Client: What is the target, and where is its site?

Consultant: It is a carrier domain-containing protein from Methylobacteriaceae, possibly just one domain of it. The site spans helices and loops rich in acidic residues. Every structure and outcome here is computed, not measured.

Client: The target sequence is: MELTDADRIEEYIAGFISKELGIPESDVDYDLNFGAFGLSSMSGMKLVGRLEEELQTKIKPSMLFENPTISKLAEAIAARGSTSNAA

The starting antibody Fv, numbered sequentially along each chain, is: VH: QVQLQQSGPGLVKPSGTLSLTCAVSGALITSGTRLSWVRQSPGRGLEWIGGISYSGSTYYSPSLKSRVTMSVDQPKNQFSLHLTSVTAADTAVYYCARRYEQIEYWGQGTLVTVSS VL: DIQLTQSPSSLSVSVGDRVTITCRASQAIYKALAWYQQKPGKAPKLLLYAADELQSGVPSRFSGSGSGTDFTLTISSLQPEDFATYYCQHLGQVQFFGGGTKVEIK

Backbone model:
């Protein structure tokens, strides 16, 4: 999967949340804080690891705190990739 | 100030297509924007029709998905609703809405009457 | 599909009363729930998001609680402008409204 735009990254993260919590993807609120889902710190670190593998780059755990929703995290990741690729 | 302005005909014949457009001013349709249509029949509650992302990904109410199409026009900063094969049961006030970072704006509503 | 059941369907209350409205989801939705106020002839107005987060400009007499399946909207001391219909909404990618609760003057 190419994770180069925010919509694709949102879908990837939502798929992770869906599997981790055992809920249908159609029920995932992209604008809800990760803590409000009850996502554990361990699951958050797992998400970071999965994103690092897919993007082939380091992602600081602090990025989850700074961008605490699926939508915000996806935008932040897309902005980094876009700036890096364009330069 | 973000404003949503609705346009489209208020009278539609049975079996026809209901078509509405929502123009957004004061903010761009960009990533993270949630665009939706909601309707309310006379004397009834609110019914979510569907949503569309800035890039055109759509999500529709299961009860309406066979008849509904939504689209977004990023250059014009607009999004649209089409509902086919309408009957009197589709008579309602139709609202567009835009949500971004938990701030939500609504259009003023359009009464669409399905009548011969 | 998520079904949201609001209770009660209507209330007759007086200014100053504490008002409690409930919304029950057919499945766990965590805190993916919003509350709306609607007055006749007007579009709905968002009051709370994420079950308990107060929207900017909404008076502090409004509060929300709940996670999972059972949610509550509370108006601590009803004001004349609070007579309206209230709706809960699940905010997944596919969304659903509750049936509404009409709050009327006694």
């Amino acid at each position: 999967m190419e994770l180069t735009d925010a919509d694709r990254i949102e879908e990837y993260i939502a798929g992770f949340i869906s599997k981790e919590l055992g809920i249908p993807e159609s029920d995932v609120d992209y604008d809800l804080n990760f803590g409000a889902f009850g996502l554990s710190s361990m699951s958050g670190m797992k998400l970071v690891g999965r994103l690092e593998e897919e993007l082939q780059t380091k992602i600081k755990p602090s990025m989850l705190f700074e961008n605490p929703t699926i939508s915000k995290l996806a935008e932040a990741i897309a902005a980094r990739g876009s700036t890096s690729n364009a330069a | 100030q973000v404003q949503l302005q609705q346009s489209g005909p208020g009278l539609v014949k049975p079996s026809g297509t209901l078509s509405l457009t929502c123009a957004v001013s004061g903010a761009l349709i960009t990533s993270g924007t949630r665009l939706s249509w909601v309707r309310q029949s006379p004397g009834r509650g609110l019914e979510w029709i569907g949503g569309i992302s800035y890039s055109g990904s759509t999500y529709y109410s299961p009860s309406l998905k066979s008849r509904v199409t939504m689209s977004v026009d990023q250059p014009k900063n607009q999004f649209s609703l089409h509902l086919t094969s309408v009957t009197a049961a589709d008579t309602a006030v139709y609202y567009c809405a835009r949500r971004y970072e938990q701030i939500e704006y609504w259009g003023q509503g359009t009464l669409v009457t399905v009548s011969s | 599909d998520i079904q949201l059941t609001q209770s009660p369907s209507s209330l007759s209350v007086s200014v100053g009363d504490r008002v409690t409205i409930t919304c029950r989801a057919s499945q766990a939705i965590y805190k993916a729930l919003a509350w709306y106020q609607q007055k006749p002839g007007k579009a709905p107005k968002l009051l709370l998001y994420a079950a308990d987060e107060l929207q900017s400009g909404v008076p502090s007499r409004f509060s929300g609680s709940g996670s999972g399946t059972d949610f509550t909207l509370t108006i601590s001391s009803l004001q004349p402008e609070d007579f309206a219909t209230y709706y809960c909404q699940h905010l997944g990618q596919v969304q659903f409204f509750g049936g509404g609760t009409k709050v009327e003057i006694k």

The first trial is light-chain G92V/V94I. G92 skims target S26 through D29, while V94 rests on S26 and shares a backbone hydrogen bond with it. Would this tighten or loosen the grip?

Consultant: Loosen it greatly, by prediction. No reliable placement emerges. Extra bulk may crowd this close backbone pairing, though neither mutation is tested alone.

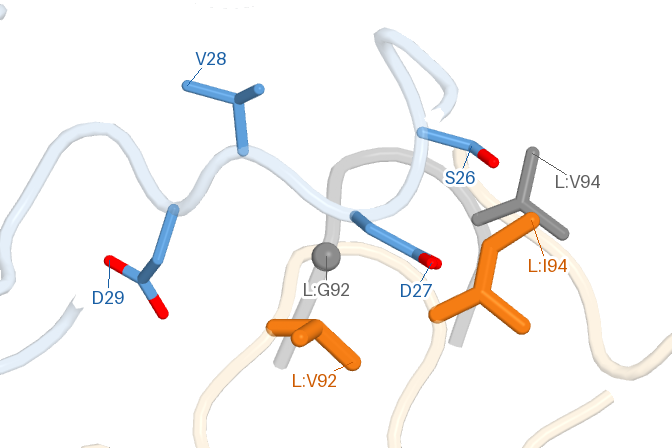
Light-chain G92V/V94I by target S26 through D29, with old side chains gray, new ones orange and target residues blue. In every panel, a dashed line is a polar contact in that particular model; the text follows the consensus of the predictions, so the two can differ.

Client: Next is heavy-chain R34I/Y54G. R34 forms salt bridges with target E10 and D31, hydrogen-bonds to S71 and touches Y30; Y54 lies against D7. Which way does affinity shift?

Consultant: Sharply downward, it is predicted, with no dependable pose. Isoleucine cannot replace arginine's charge pairing, which plausibly matters more than the lost ring.

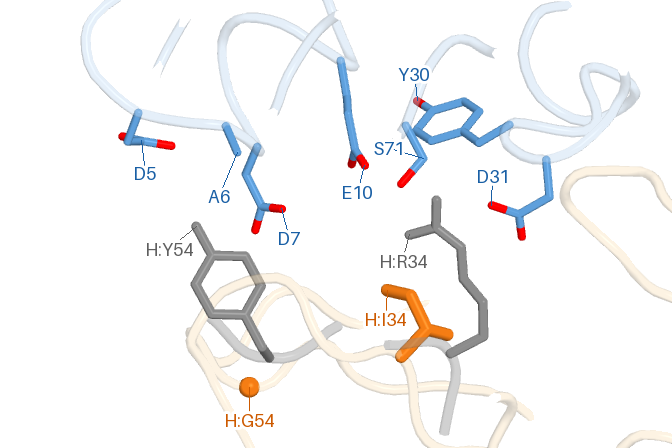
Heavy-chain R34I/Y54G, laid onto the earlier pose, near target D7, E10 and D31.

Client: How would binding shift with heavy-chain G32S/S53D? G32 grazes target S71 and E75, and S53 hydrogen-bonds to D7.

Consultant: It would likely weaken a great deal, and the modelled placement is uncertain. I suspect repulsion between the new aspartate and target D7.

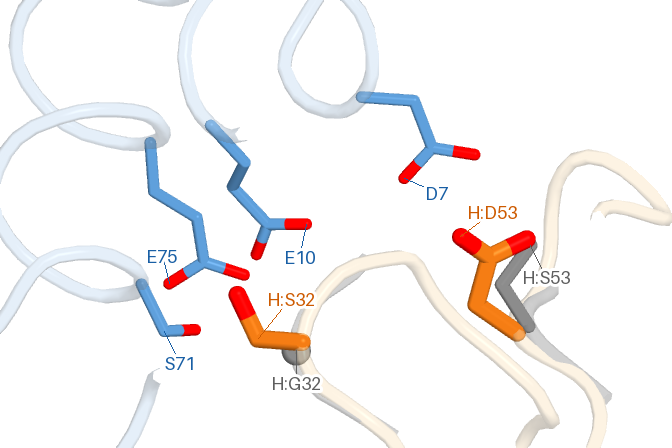
Heavy-chain G32S/S53D, laid onto the earlier pose, near target D7, S71 and E75.

Client: Take heavy-chain R34K/S57T. R34 bridges target E10 and D31, while S57 only brushes D7 and E11. Better, worse or a tie?

Consultant: Far worse in the prediction, without a trustworthy pose. Lysine keeps the charge but lacks arginine's broad, forked hydrogen-bonding group, which may be needed to span both acids. S57T could also contribute.

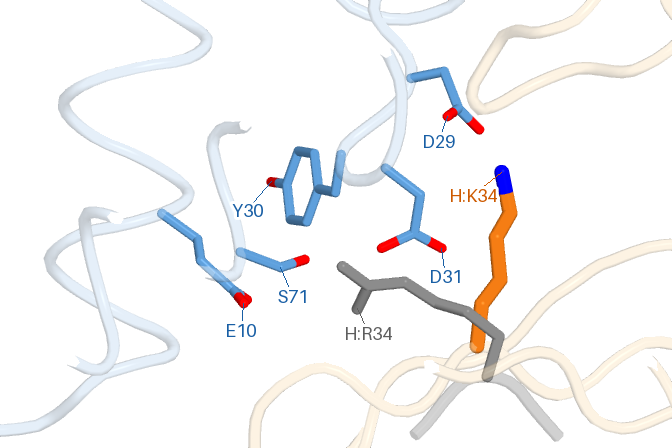
Heavy-chain R34K near target E10, D31 and S71.

Client: Does binding get worse or better with light-chain L91F/Q93K? L91 skims target V28 and D29. Q93 pairs its backbone with S26 and V28 and leans on S26 and Y30.

Consultant: Much worse, most likely. No convincing complex emerges. Either the rigid ring or the lysine might disturb the loop that pairs with the target's backbone.

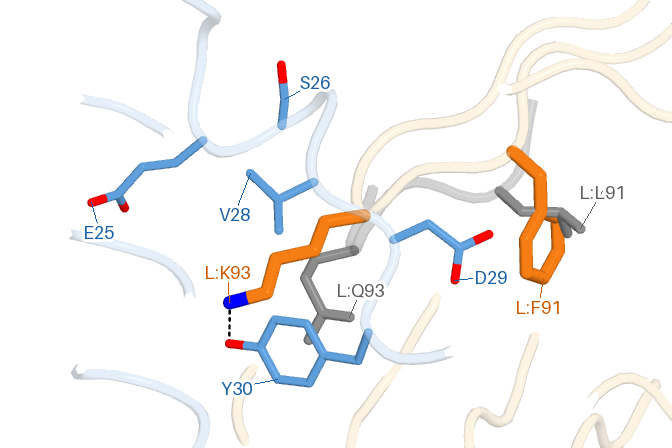
Light-chain L91F/Q93K beside target S26, V28, D29 and Y30.

Client: Would heavy-chain G32R/S57R tighten or loosen the grip? G32 has only glancing contact with target S71 and E75, as S57 has with D7 and E11.

Consultant: Tighten it, by prediction, so this becomes the current lead. R32 lies along target S71 and K72 and forms a salt bridge with E75. R57 bridges to E10 and E11 and hydrogen-bonds to D7's backbone. Long, positive side chains seem to reach acids the small residues could not, despite K72's like charge.

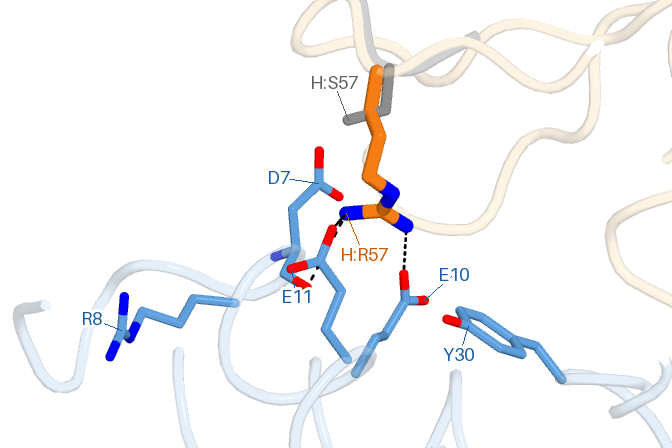
Heavy-chain S57R near target D7, E10 and E11.

Client: On that lead, which way does light-chain A32S/L91R move affinity? A32 sits against target D29, and L91 brushes V28 and D29.

Consultant: Upward; affinity likely rises, and both mutations join the current lead. S32 hydrogen-bonds to target D29, while R91 remains marginal. Heavy-chain R99 gains a salt bridge with D31, and heavy-chain Y59 and light-chain Q93 hydrogen-bond to target Y30. Other contacts fade, including heavy-chain R57's salt bridges. The gain may come from resettling of the interface or from added positive charge.

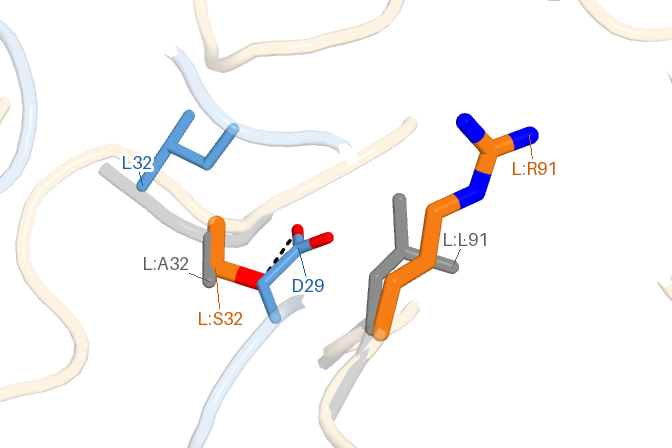
Light-chain A32S/L91R near target D29 and L32.

Client: How would binding shift with heavy-chain R57T plus light-chain S32A? R57 now lies against target D7 and E11, near R8; S32 hydrogen-bonds to D29.

Consultant: It would likely weaken. T57 hardly reaches those acids, and A32 touches D29 without the hydrogen bond. Either loss could be responsible.

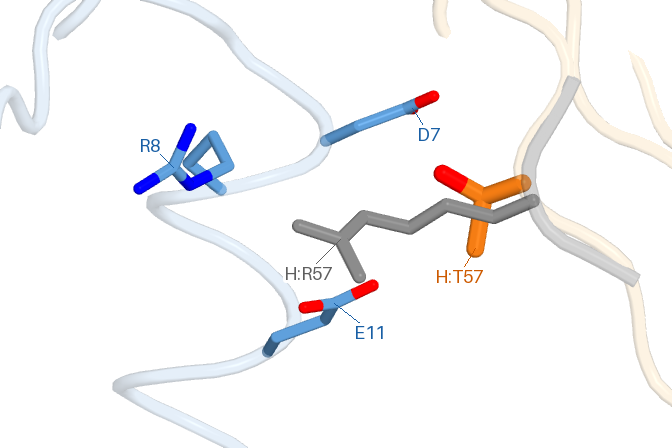
Heavy-chain R57T near target D7, R8 and E11.

Client: Consider heavy-chain E101V with light-chain K31P. E101 grazes target K72, and K31 rests on A36. Better, worse or a tie?

Consultant: Far worse, as modelled. V101 skims target D31, and P31 touches L32 and A36, so the contacts don't explain it. Proline may strain the loop, and a positive charge is lost.

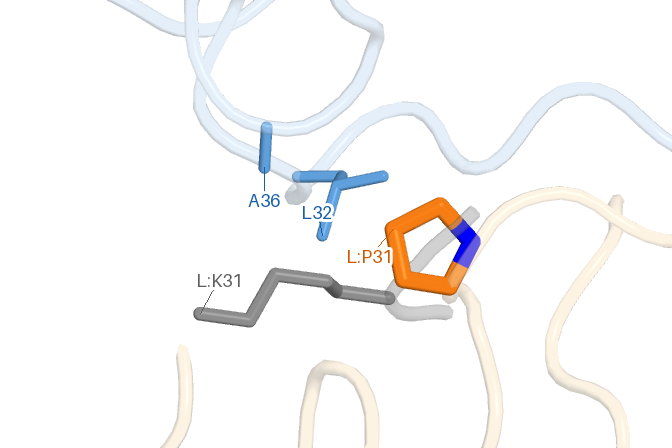
Light-chain K31P beside target L32 and A36.

Client: Does binding get worse or better with heavy-chain Y54P/Y59F? Y54 touches target D7 and hydrogen-bonds to D5; Y59 hydrogen-bonds to E11 and Y30.

Consultant: Most likely neither, so the current lead stays. Both positions lose steady contact, and heavy-chain R34 loses target E10, but R57 picks up E10, M1 and L3. That may compensate, or these tyrosines may contribute little.

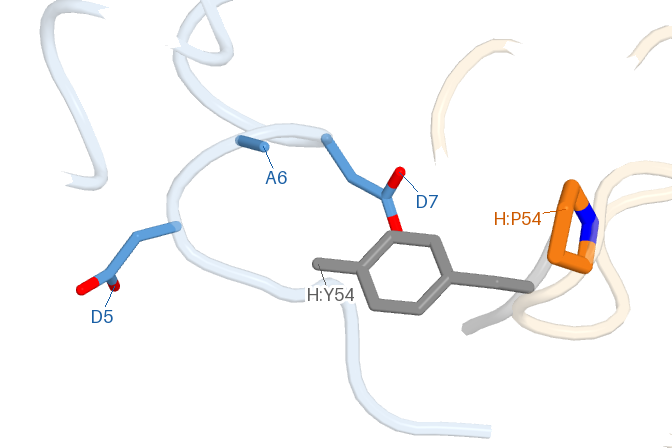
Heavy-chain Y54P near target D5, A6 and D7.

Client: Would heavy-chain R57L with light-chain S32D tighten or loosen the grip? R57 contacts target D7 and E11, and S32 bonds to D29.

Consultant: Loosen it severely, the prediction says, leaving no credible pose. The aspartate would face target D29, and leucine offers the acids no polar partner. Both could hurt.

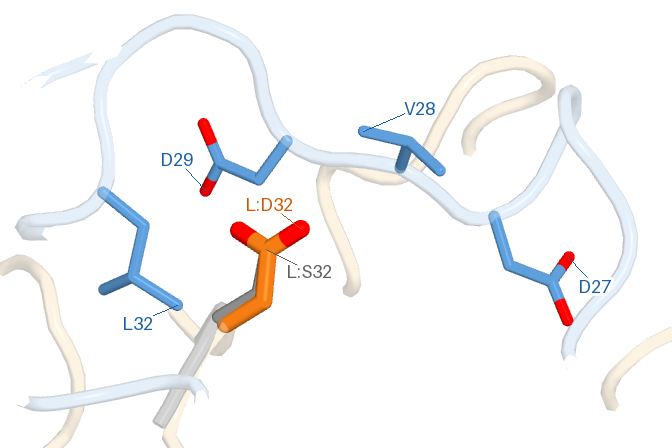
Light-chain S32D, laid onto the earlier pose, near target D27 and D29.

Client: Which way does heavy-chain R57H/Q102E shift affinity? R57 lies on target D7 and E11, while Q102 just brushes D31.

Consultant: Neither direction; affinity is likely unchanged. H57 touches and hydrogen-bonds to target E11, and E102 stays peripheral. A polar side chain that reaches E11 may suffice at position 57.

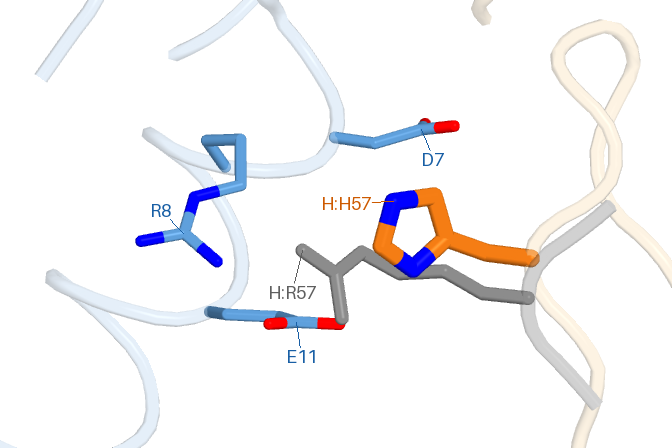
Heavy-chain R57H near target D7, R8 and E11.

Client: How would binding shift with heavy-chain R32T/E101Y? R32 touches target K72 and forms a salt bridge with E75; E101 skims K72.

Consultant: It would probably not shift. T32 contacts target E10 and S71, Y101 lies against S71 and K72, and both hydrogen-bond to E75. These gains may offset the lost salt bridge and lost hydrogen bonds to target Y30.

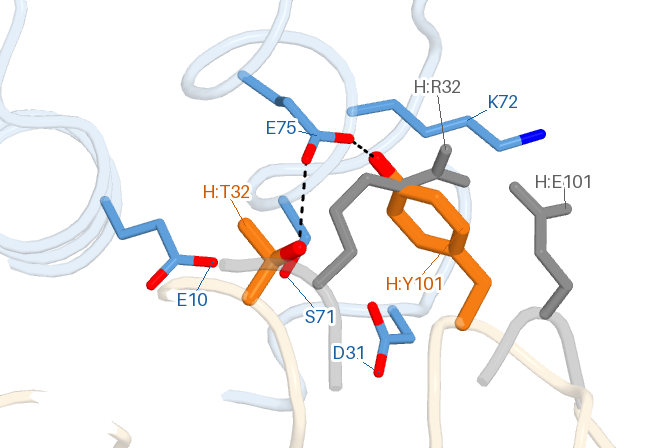
Heavy-chain R32T/E101Y near target S71, K72 and E75.

Client: Now heavy-chain Y54F with light-chain Y30L. Y54 contacts target D5 and D7, and the light-chain tyrosine covers L21, I23 and F37. Better, worse or a tie?

Consultant: Worse, by prediction. F54 has no stable contact, and L30 keeps only target F37. Since the earlier variant with Y54P held level, reduced coverage of this hydrophobic patch is the likelier cause.

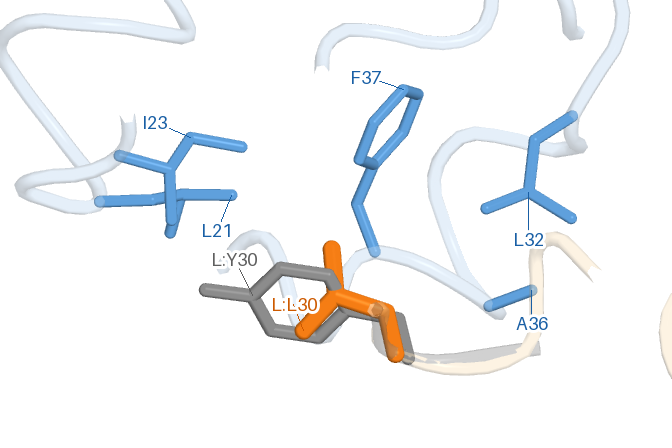
Light-chain Y30L near target L21, I23 and F37.

Client: Does binding get worse or better with heavy-chain Y54A/S55R? Y54 hydrogen-bonds to target D5, and S55 to D7.

Consultant: Most likely neither. A54 loses contact, while R55 lies against target D7 and hydrogen-bonds to T4's backbone. Again the tyrosine looks replaceable.

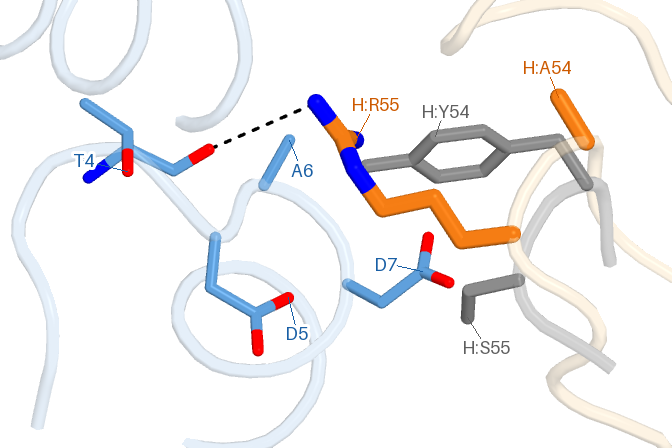
Heavy-chain Y54A/S55R near target T4, D5 and D7.

Client: Would heavy-chain R32G with light-chain S32A tighten or loosen the grip? R32 pairs with target E75 beside K72, and S32 hydrogen-bonds to D29.

Consultant: Neither, likely. G32 only skims target E10 and S71, and A32 still touches D29. Undoing both costs little, which suggests that heavy-chain S57R and light-chain L91R mattered more in the earlier gains, and R57T in the earlier loss. No single-mutation variant confirms this.

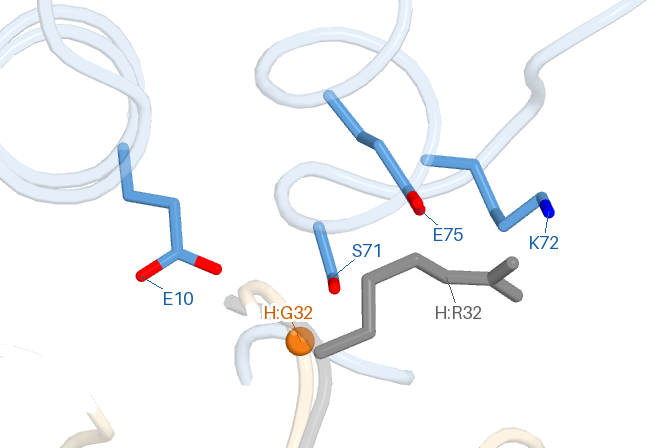
Heavy-chain R32G near target E10, S71, K72 and E75.

Client: Which design is best overall?

Consultant: The one with heavy-chain G32R/S57R and light-chain A32S/L91R. It is predicted to bind far better than the start, with a confidently modelled interface.

Its sequence is: VH: QVQLQQSGPGLVKPSGTLSLTCAVSGALITSRTRLSWVRQSPGRGLEWIGGISYSGRTYYSPSLKSRVTMSVDQPKNQFSLHLTSVTAADTAVYYCARRYEQIEYWGQGTLVTVSS VL: DIQLTQSPSSLSVSVGDRVTITCRASQAIYKSLAWYQQKPGKAPKLLLYAADELQSGVPSRFSGSGSGTDFTLTISSLQPEDFATYYCQHRGQVQFFGGGTKVEIK

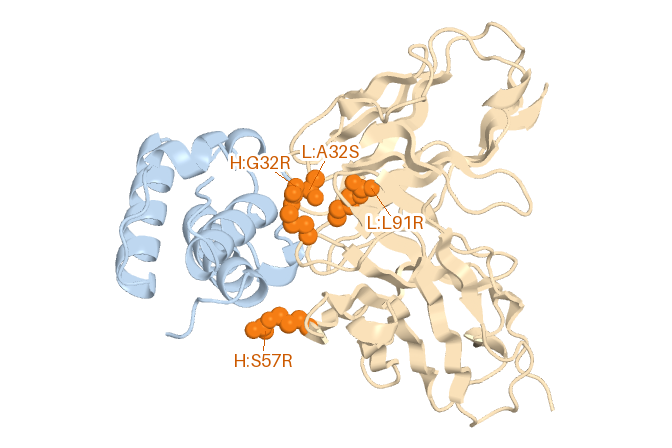
The final complex, with the target pale blue, the binder pale orange and the side chains that differ from the start as orange spheres.

Client: So what does this target want from a binder?

Consultant: The predictions favor positive and hydrogen-bonding groups facing its acids: heavy-chain R34 at target E10 and D31, R99 at D31, serine at 53 by D7, and arginine or histidine at 57 by E11. On the light chain, they favor a large aromatic at 30 over target L21, I23 and F37, arginine at 91, and an undisturbed G92, Q93 and V94 along target S26 to V28. Heavy-chain 32 and 54 appear more forgiving.

With the caveat that all mutations came in pairs, the predictions argue against aspartate at heavy-chain 53 or light-chain 32, replacing heavy-chain R34, proline at light-chain 31, and extra bulk at light-chain 92 and 94.